Mutating a minibinder against a MerR-type helix-turn-helix protein

The starting design was a 72-residue helical minibinder, modelled with its first and third helices against an HTH merR-type domain-containing protein from Gammaproteobacteria. Every structure and binding effect described here was computed, not measured.

Target sequence: MFISDISKKTGLSIHTLRYYEQIGLLKNIHRNQSGRRVYTKLDLEWLEWVKRLKSTGMPLEKMQDFAQFRLQGEQTLKQRQELLIAHSVQLKQEIQRLKQEQSIVDYKIEIYAQKMLELE

Starting design: MSKLEQFEDLYDDFFDLVYENADDEEEFQKQYDKLYALQEELKAEGEGGEELLKNLELTKADFEVLKAERAQ

Co-folded model of the target and the binder:
Amino acid sequence: MFISDISKKTGLSIHTLRYYEQIGLLKNIHRNQSGRRVYTKLDLEWLEWVKRLKSTGMPLEKMQDFAQFRLQGEQTLKQRQELLIAHSVQLKQEIQRLKQEQSIVDYKIEIYAQKMLELE
Amino acid sequence: MSKLEQFEDLYDDFFDLVYENADDEEEFQKQYDKLYALQEELKAEGEGGEELLKNLELTKADFEVLKAERAQ
Repeated sequence: MFISDISKKTGLSIHTLRYYEQIGLLKNIHRNQSGRRVYTKLDLEWLEWVKRLKSTGMPLEKMQDFAQFRLQGEQTLKQRQELLIAHSVQLKQEIQRLKQEQSIVDYKIEIYAQKMLELE
Repeated sequence: MSKLEQFEDLYDDFFDLVYENADDEEEFQKQYDKLYALQEELKAEGEGGEELLKNLELTKADFEVLKAERAQ
């Protein structure tokens, strides 16, 4: 896959793909004999992971740590698991916070329904 | 080589220039003008011009940030 192909498949712009390489989120991109970047299925799978971690709020520094550990292979499985455990804890806390906010909104909706009935 | 492939190759060089030599404004402008012209041709042919322009403009914005950082 060339950069436009993986851009279409991931929905990431070519600028974002090159920027991810520049900051170390995307590493060890192969080049063909002409010097063009060639992206693999493993690169695609990794980019889908990066998108998920980013959309769920993992800090950039932690995503960079994950990418560096991934490059080192099986010897860093524990470190990578620990990063995901910590991220899962943060997600759980955010889910609980959002549930509390939703309850406040739901209560306000009920109050407005009662007020509209009183105006009838 | 297709025009899209030409754009990708030139954009690759342009990205490297911006991140390696953010103080070379003359070369930046030369490469930007080439890429701008090429994406306008692709747009006229119905080939993804607005997305390419967006990428070009984002990299231009990077140039201004990196230039400012090196002036510190």

On binder helix 1, Glu5, Glu8 and Asp9 formed salt bridges with target Arg36, Asp12 with Arg18 and Arg37, and Asp16 with Arg18. Glu8 also contacted target Ile3 and Ser4. Among the binder's aromatics, Tyr11 rested on target Ile14, Phe15 on target Arg18, Tyr19 and Gln22, and Tyr19 on target Tyr19 and Gln22. From helix 3, Asn55 engaged target Ser13, Ile14 and His15, while Leu58 lay against that histidine and Asp62 hydrogen-bonded to it.

All mutations were in the binder. Each variant was built from and compared with the incumbent, the best design so far.

1. Tyr11 to Ser, Leu58 to Tyr and Asp62 to Leu gave a large predicted loss. No reliable complex emerged. Serine probably left target Ile14 less covered, and leucine could not replace the aspartate's hydrogen bond to target His15.

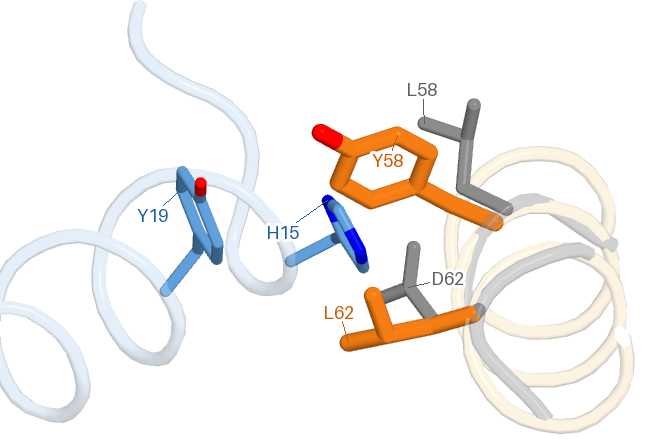
Leu58 to Tyr and Asp62 to Leu, overlaid on the earlier pose near target His15 and Tyr19, with old side chains gray, new ones orange and target residues blue. Each close-up shows one of several predicted models, with close polar atoms joined by dashes; some don't hold up in repeat predictions, and the text doesn't count them.

2. With Tyr11 to Phe, Phe15 to Leu, Tyr19 to Arg and Asn55 to Arg, the binder was predicted to bind far more weakly. Its placement became uncertain. The interface aromatics had all changed, and the added positive charges may have suited an arginine-rich site poorly.

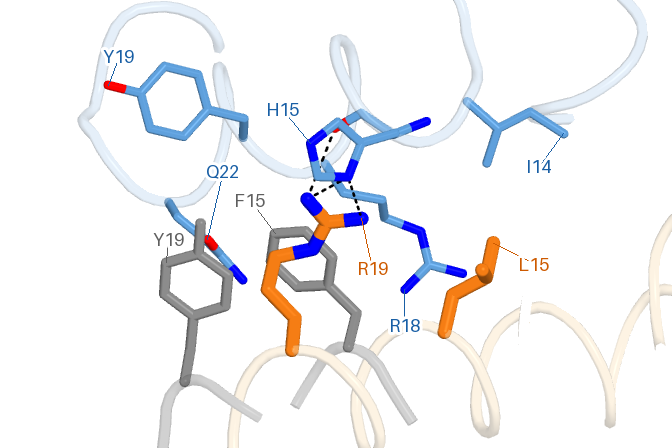
Phe15 to Leu and Tyr19 to Arg, with target Arg18, Tyr19 and Gln22.

3. Tyr19 to Ile, Asn55 to His and Thr59 to Gln made binding much less likely, by the model. Thr59 had only grazed target His15, so losing the tyrosine ring or Asn55's hydrogen bonds seemed the likelier cause, though there was no dependable structure to check.

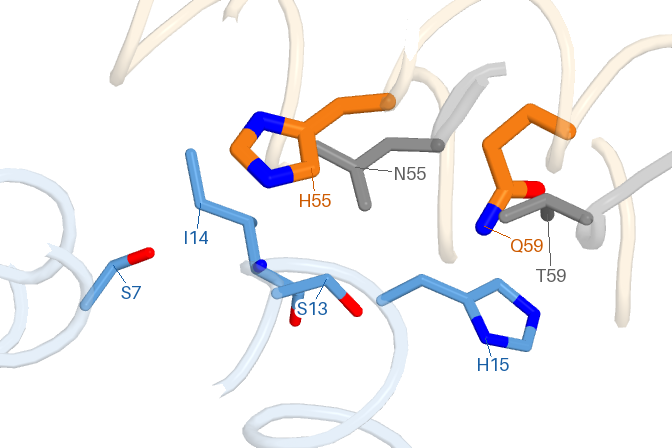
Asn55 to His and Thr59 to Gln, with target Ser13, Ile14 and His15.

4. Tyr19 to Trp, Gly49 to Val and Ala61 to Gln produced a predicted gain and were carried forward. Trp19 still lay against target Tyr19 and Gln22, plausibly covering them better with its broader ring. The other positions made no lasting target contact but could have contributed indirectly. Meanwhile, Glu8 lost its packing against target Ile3, as did Asn55 against target Ile14.

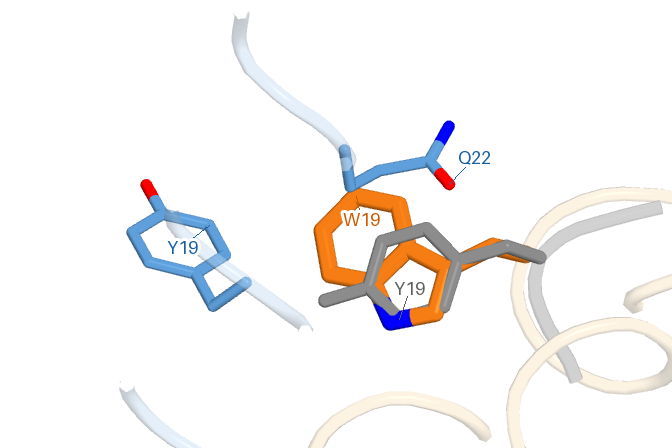
Tyr19 to Trp, with target Tyr19 and Gln22.

5. Asp9 to Trp, Phe15 to Glu and Leu58 to Tyr weakened predicted binding sharply. The model could not settle on a pose. The acid that had paired with target Arg36 was gone, and a charged group, generally costly to bury, replaced the ring against target Arg18, Tyr19 and Gln22.

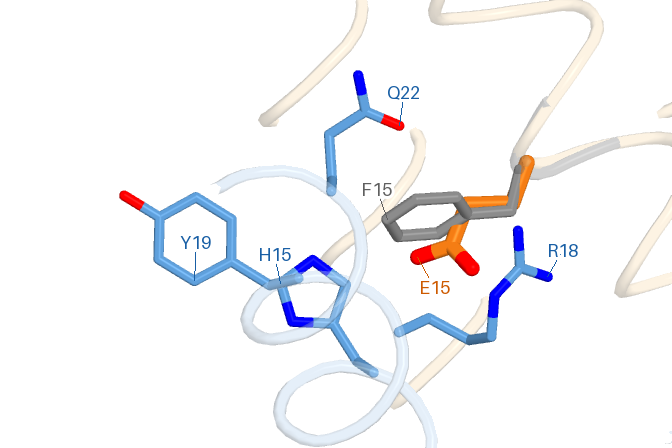
Phe15 to Glu, overlaid on the earlier pose near target Arg18, Tyr19 and Gln22.

6. For Asp9 to Ser, Phe15 to Val and Asn55 to Gly, the predicted loss was large. No trustworthy arrangement was found. Each side chain shrank, presumably giving up the salt bridge to target Arg36, the aromatic packing and the hydrogen bond to the target's His15 backbone, respectively.

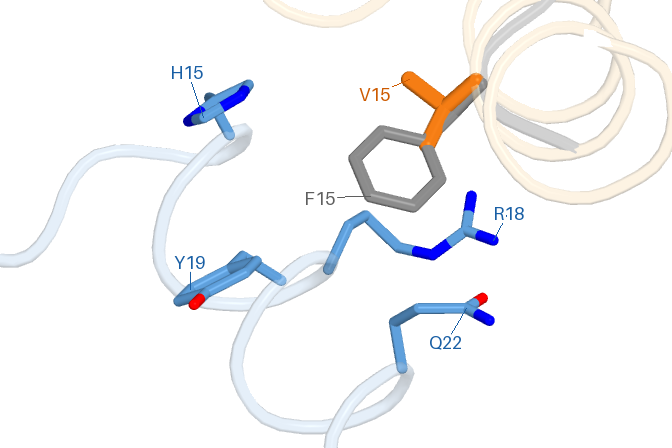
Phe15 to Val, overlaid on the earlier pose near target Arg18, Tyr19 and Gln22.

7. The variant with Asp12 to Ser, Asn55 to Asp and Leu58 to Pro was predicted to bind much more weakly. It could not be placed reliably. Serine lacked the charge that had linked target Arg18 and Arg37, and proline may have distorted helix 3 beside target His15.

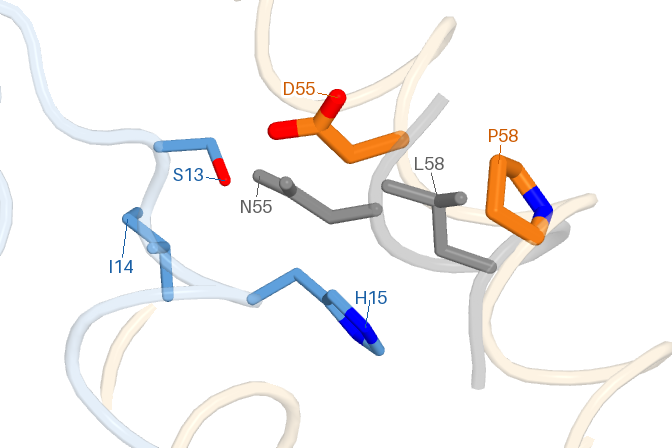
Asn55 to Asp and Leu58 to Pro, with target Ser13, Ile14 and His15.

8. Glu5 to Asp, Phe15 to Tyr, Ala44 to Lys and Thr59 to Ile brought a large predicted loss. The shorter Asp5 let go of target Arg36. Tyr15 lay against target His15 and Arg18 and hydrogen-bonded to the target's Tyr19 backbone, but no longer packed against that residue or Gln22, perhaps a poor trade. Lys44 stayed off the interface and Ile59 at its edge. New packing by binder Glu8 and Tyr11 did not compensate.

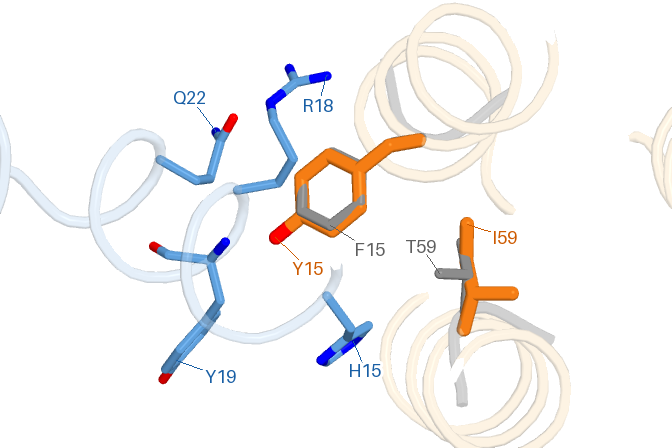
Phe15 to Tyr and Thr59 to Ile, with target His15, Arg18, Tyr19 and Gln22.

9. After Gln31 to Met, Tyr36 to Val and Leu58 to Pro, binding was far less likely, by the model. The contacts did not explain this: Pro58 still met target His15, the other positions stayed off the interface, and contacts were gained elsewhere. Proline, which lacks a backbone amide hydrogen, may have destabilized helix 3.

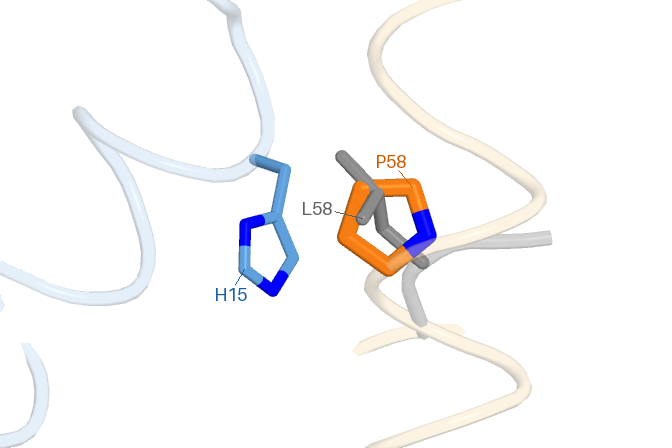
Leu58 to Pro, with target His15.

10. Glu8 to Arg, Asp9 to Gly and Phe15 to Asp led to a steep predicted loss. The bound geometry was uncertain. Glu8 had only brushed target Arg36, but putting a positive charge there while removing Asp9's salt bridge probably hurt, as may the loss of the Phe15 ring.

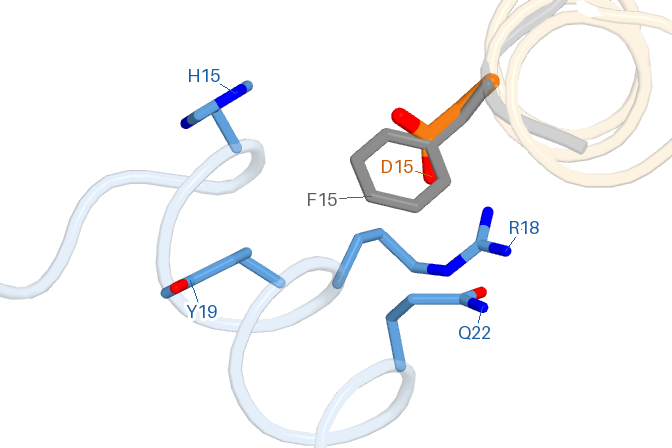
Phe15 to Asp, overlaid on the earlier pose near target Arg18, Tyr19 and Gln22.

11. Combining Glu8 to Tyr, Asp9 to Leu and Asp12 to Gln left predicted binding far weaker. No convincing complex formed, although the existing aromatics were intact. This suggested a need for acids opposite target Arg18, Arg36 and Arg37, since glutamine can hydrogen-bond but cannot form a salt bridge.

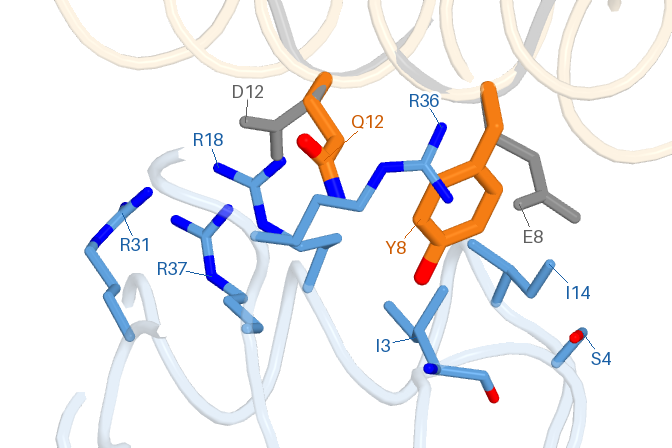
Asp12 to Gln and Glu8 to Tyr, overlaid on the earlier pose near target Ile3, Arg18, Arg36 and Arg37.

12. Glu8 to Pro, Tyr11 to Phe, Phe15 to Ile and Asn55 to Gln resulted in a large predicted loss. Without a reliable pose, the causes were conjectural. Proline may have disrupted helix 1, and branched isoleucine may have fitted target Arg18, Tyr19 and Gln22 less well than a flat ring.

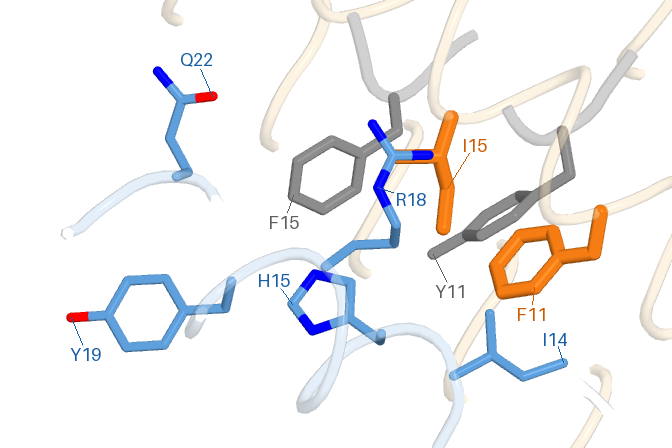
Phe15 to Ile and Tyr11 to Phe, with target Ile14, Arg18, Tyr19 and Gln22.

13. With Ser2 to Thr, Glu8 to Val, Glu20 to Lys and Leu58 to Ala, the binder was predicted to bind more tightly and became the incumbent. Val8 lightly touched target Ile3, Ser4 and Ile14, a largely nonpolar patch, and Ala58 kept contact with target His15. Binder Tyr11 now reached His15 too, while Asn55 gained packing and a backbone hydrogen bond at target Ile14. Smaller side chains may have let the helices settle closer, although no mutation was isolated. Thr2 and Lys20 made no lasting target contact.

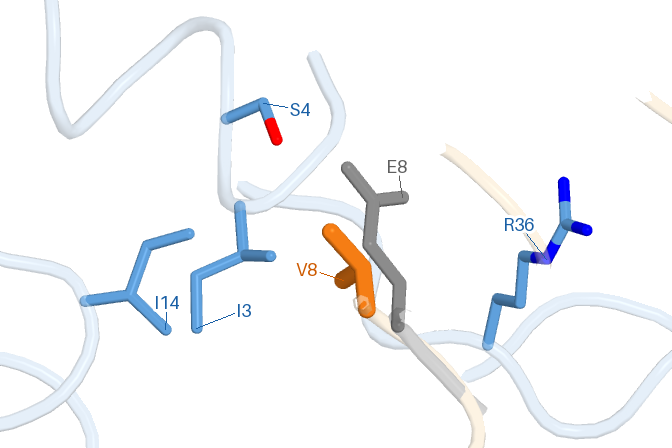
Glu8 to Val, with target Ile3, Ser4, Ile14 and Arg36.

14. Leu42 to Met, Gly48 to Asp and Asn55 to Ser yielded a predicted gain, and all were kept. Ser55 still packed against target Ile14 and His15, retaining the hydrogen bond to the His15 backbone but not to Ile14. Binder Glu51 took over that bond and leaned on target Ser13, perhaps because serine left room. Val8 also settled onto target Ile3. Met42 and Asp48 lay outside the interface, and their share was unknown.

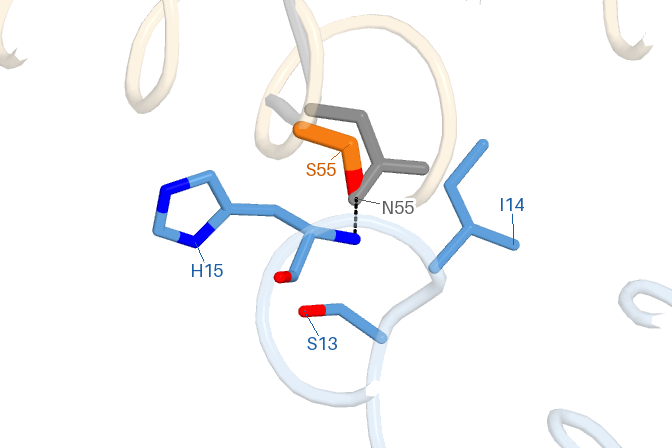
Asn55 to Ser, with target Ser13, Ile14 and His15.

15. Tyr11 to Asp, Phe15 to Asp, Glu51 to Ile and Ala58 to His made the design much less likely to bind, by the model. Its position was unresolved. Small acids were probably poor substitutes for the rings around target Ile14 and His15, and isoleucine's side chain could not hydrogen-bond to the Ile14 backbone.

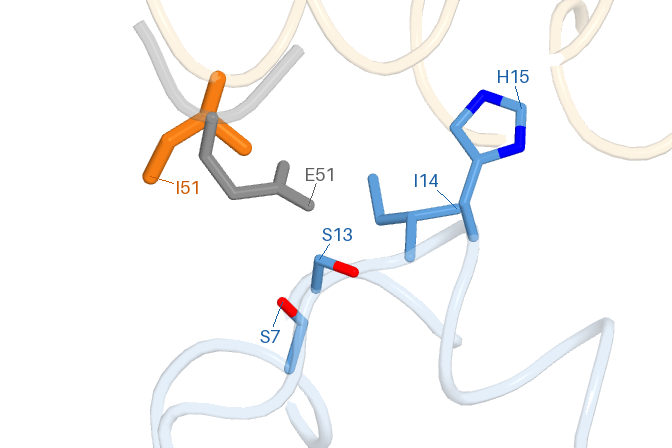
Glu51 to Ile, with target Ser13, Ile14 and His15.

16. Leu4 to Gln, Asp9 to Gly and Asp62 to Lys gave a predicted loss. Position 4 still only skimmed target Ser4, but Gly9 lost the salt bridge to target Arg36 and Lys62 left target His15. Phe15 also lost contact with that histidine, and Glu51 its backbone hydrogen bond. New hydrogen bonds from binder Tyr11 and Thr59 to His15 apparently did not make up the difference.

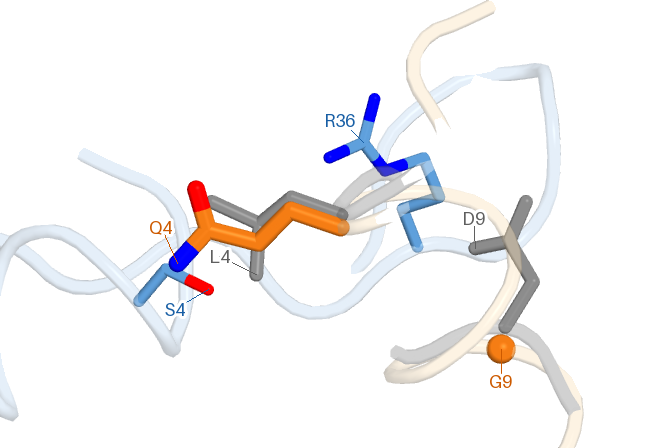
Leu4 to Gln and Asp9 to Gly, with target Ser4 and Arg36.

17. The variant carrying Phe15 to Glu, Trp19 to Leu, Ser55 to Thr and Ala58 to Ser was predicted to bind far more weakly. No dependable pose remained. Removing the rings over target Tyr19 and Gln22 was a plausible cause, though the subtler changes beside target His15 could not be excluded.

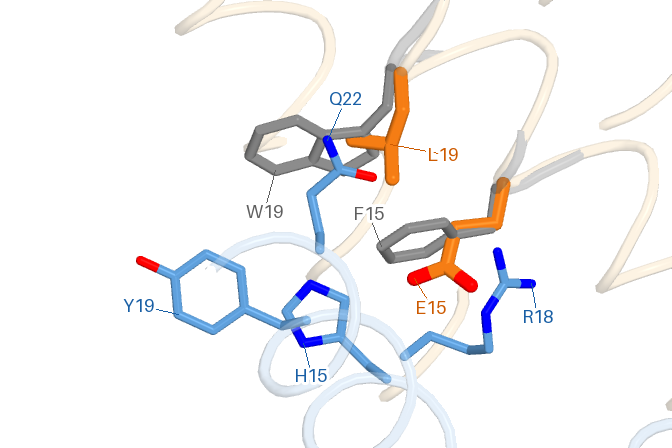
Phe15 to Glu and Trp19 to Leu, overlaid on the earlier pose near target Arg18, Tyr19 and Gln22.

The best design was variant 14, which also carried the mutations of variants 4 and 13. Its interface was confidently modelled, and it was predicted to bind far more tightly than the starting design.

Final design: MTKLEQFVDLYDDFFDLVWKNADDEEEFQKQYDKLYALQEEMKAEGEDVEELLKSLEATKQDFEVLKAERAQ

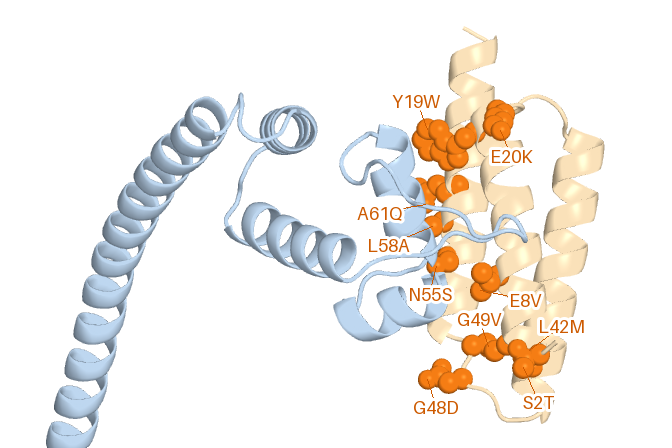
The final complex, with the target pale blue, the binder pale orange and side chains that differ from the start as orange spheres.

Because mutations always came in groups, preferences at single positions remained inferences. On helix 1, the predictions favored acids facing the target's arginines: Asp9 for Arg36, Asp12 for Arg18 and Arg37, and Asp16 for Arg18. Alongside these, they favored nonpolar Val8 against target Ile3 and an aromatic strip of Tyr11, Phe15 and Trp19 running from target Ile14 to Gln22. On helix 3, they favored hydrogen-bond acceptors, Glu51 and compact Ser55, for the target's Ile14 and His15 backbone, with small Ala58 and hydrogen-bonding Asp62 beside that histidine. They disfavored variants that replaced Phe15, even with tyrosine, dropped the rings at 11 or 19, removed the acids at 9, 12 or 62, or put proline in either contacting helix.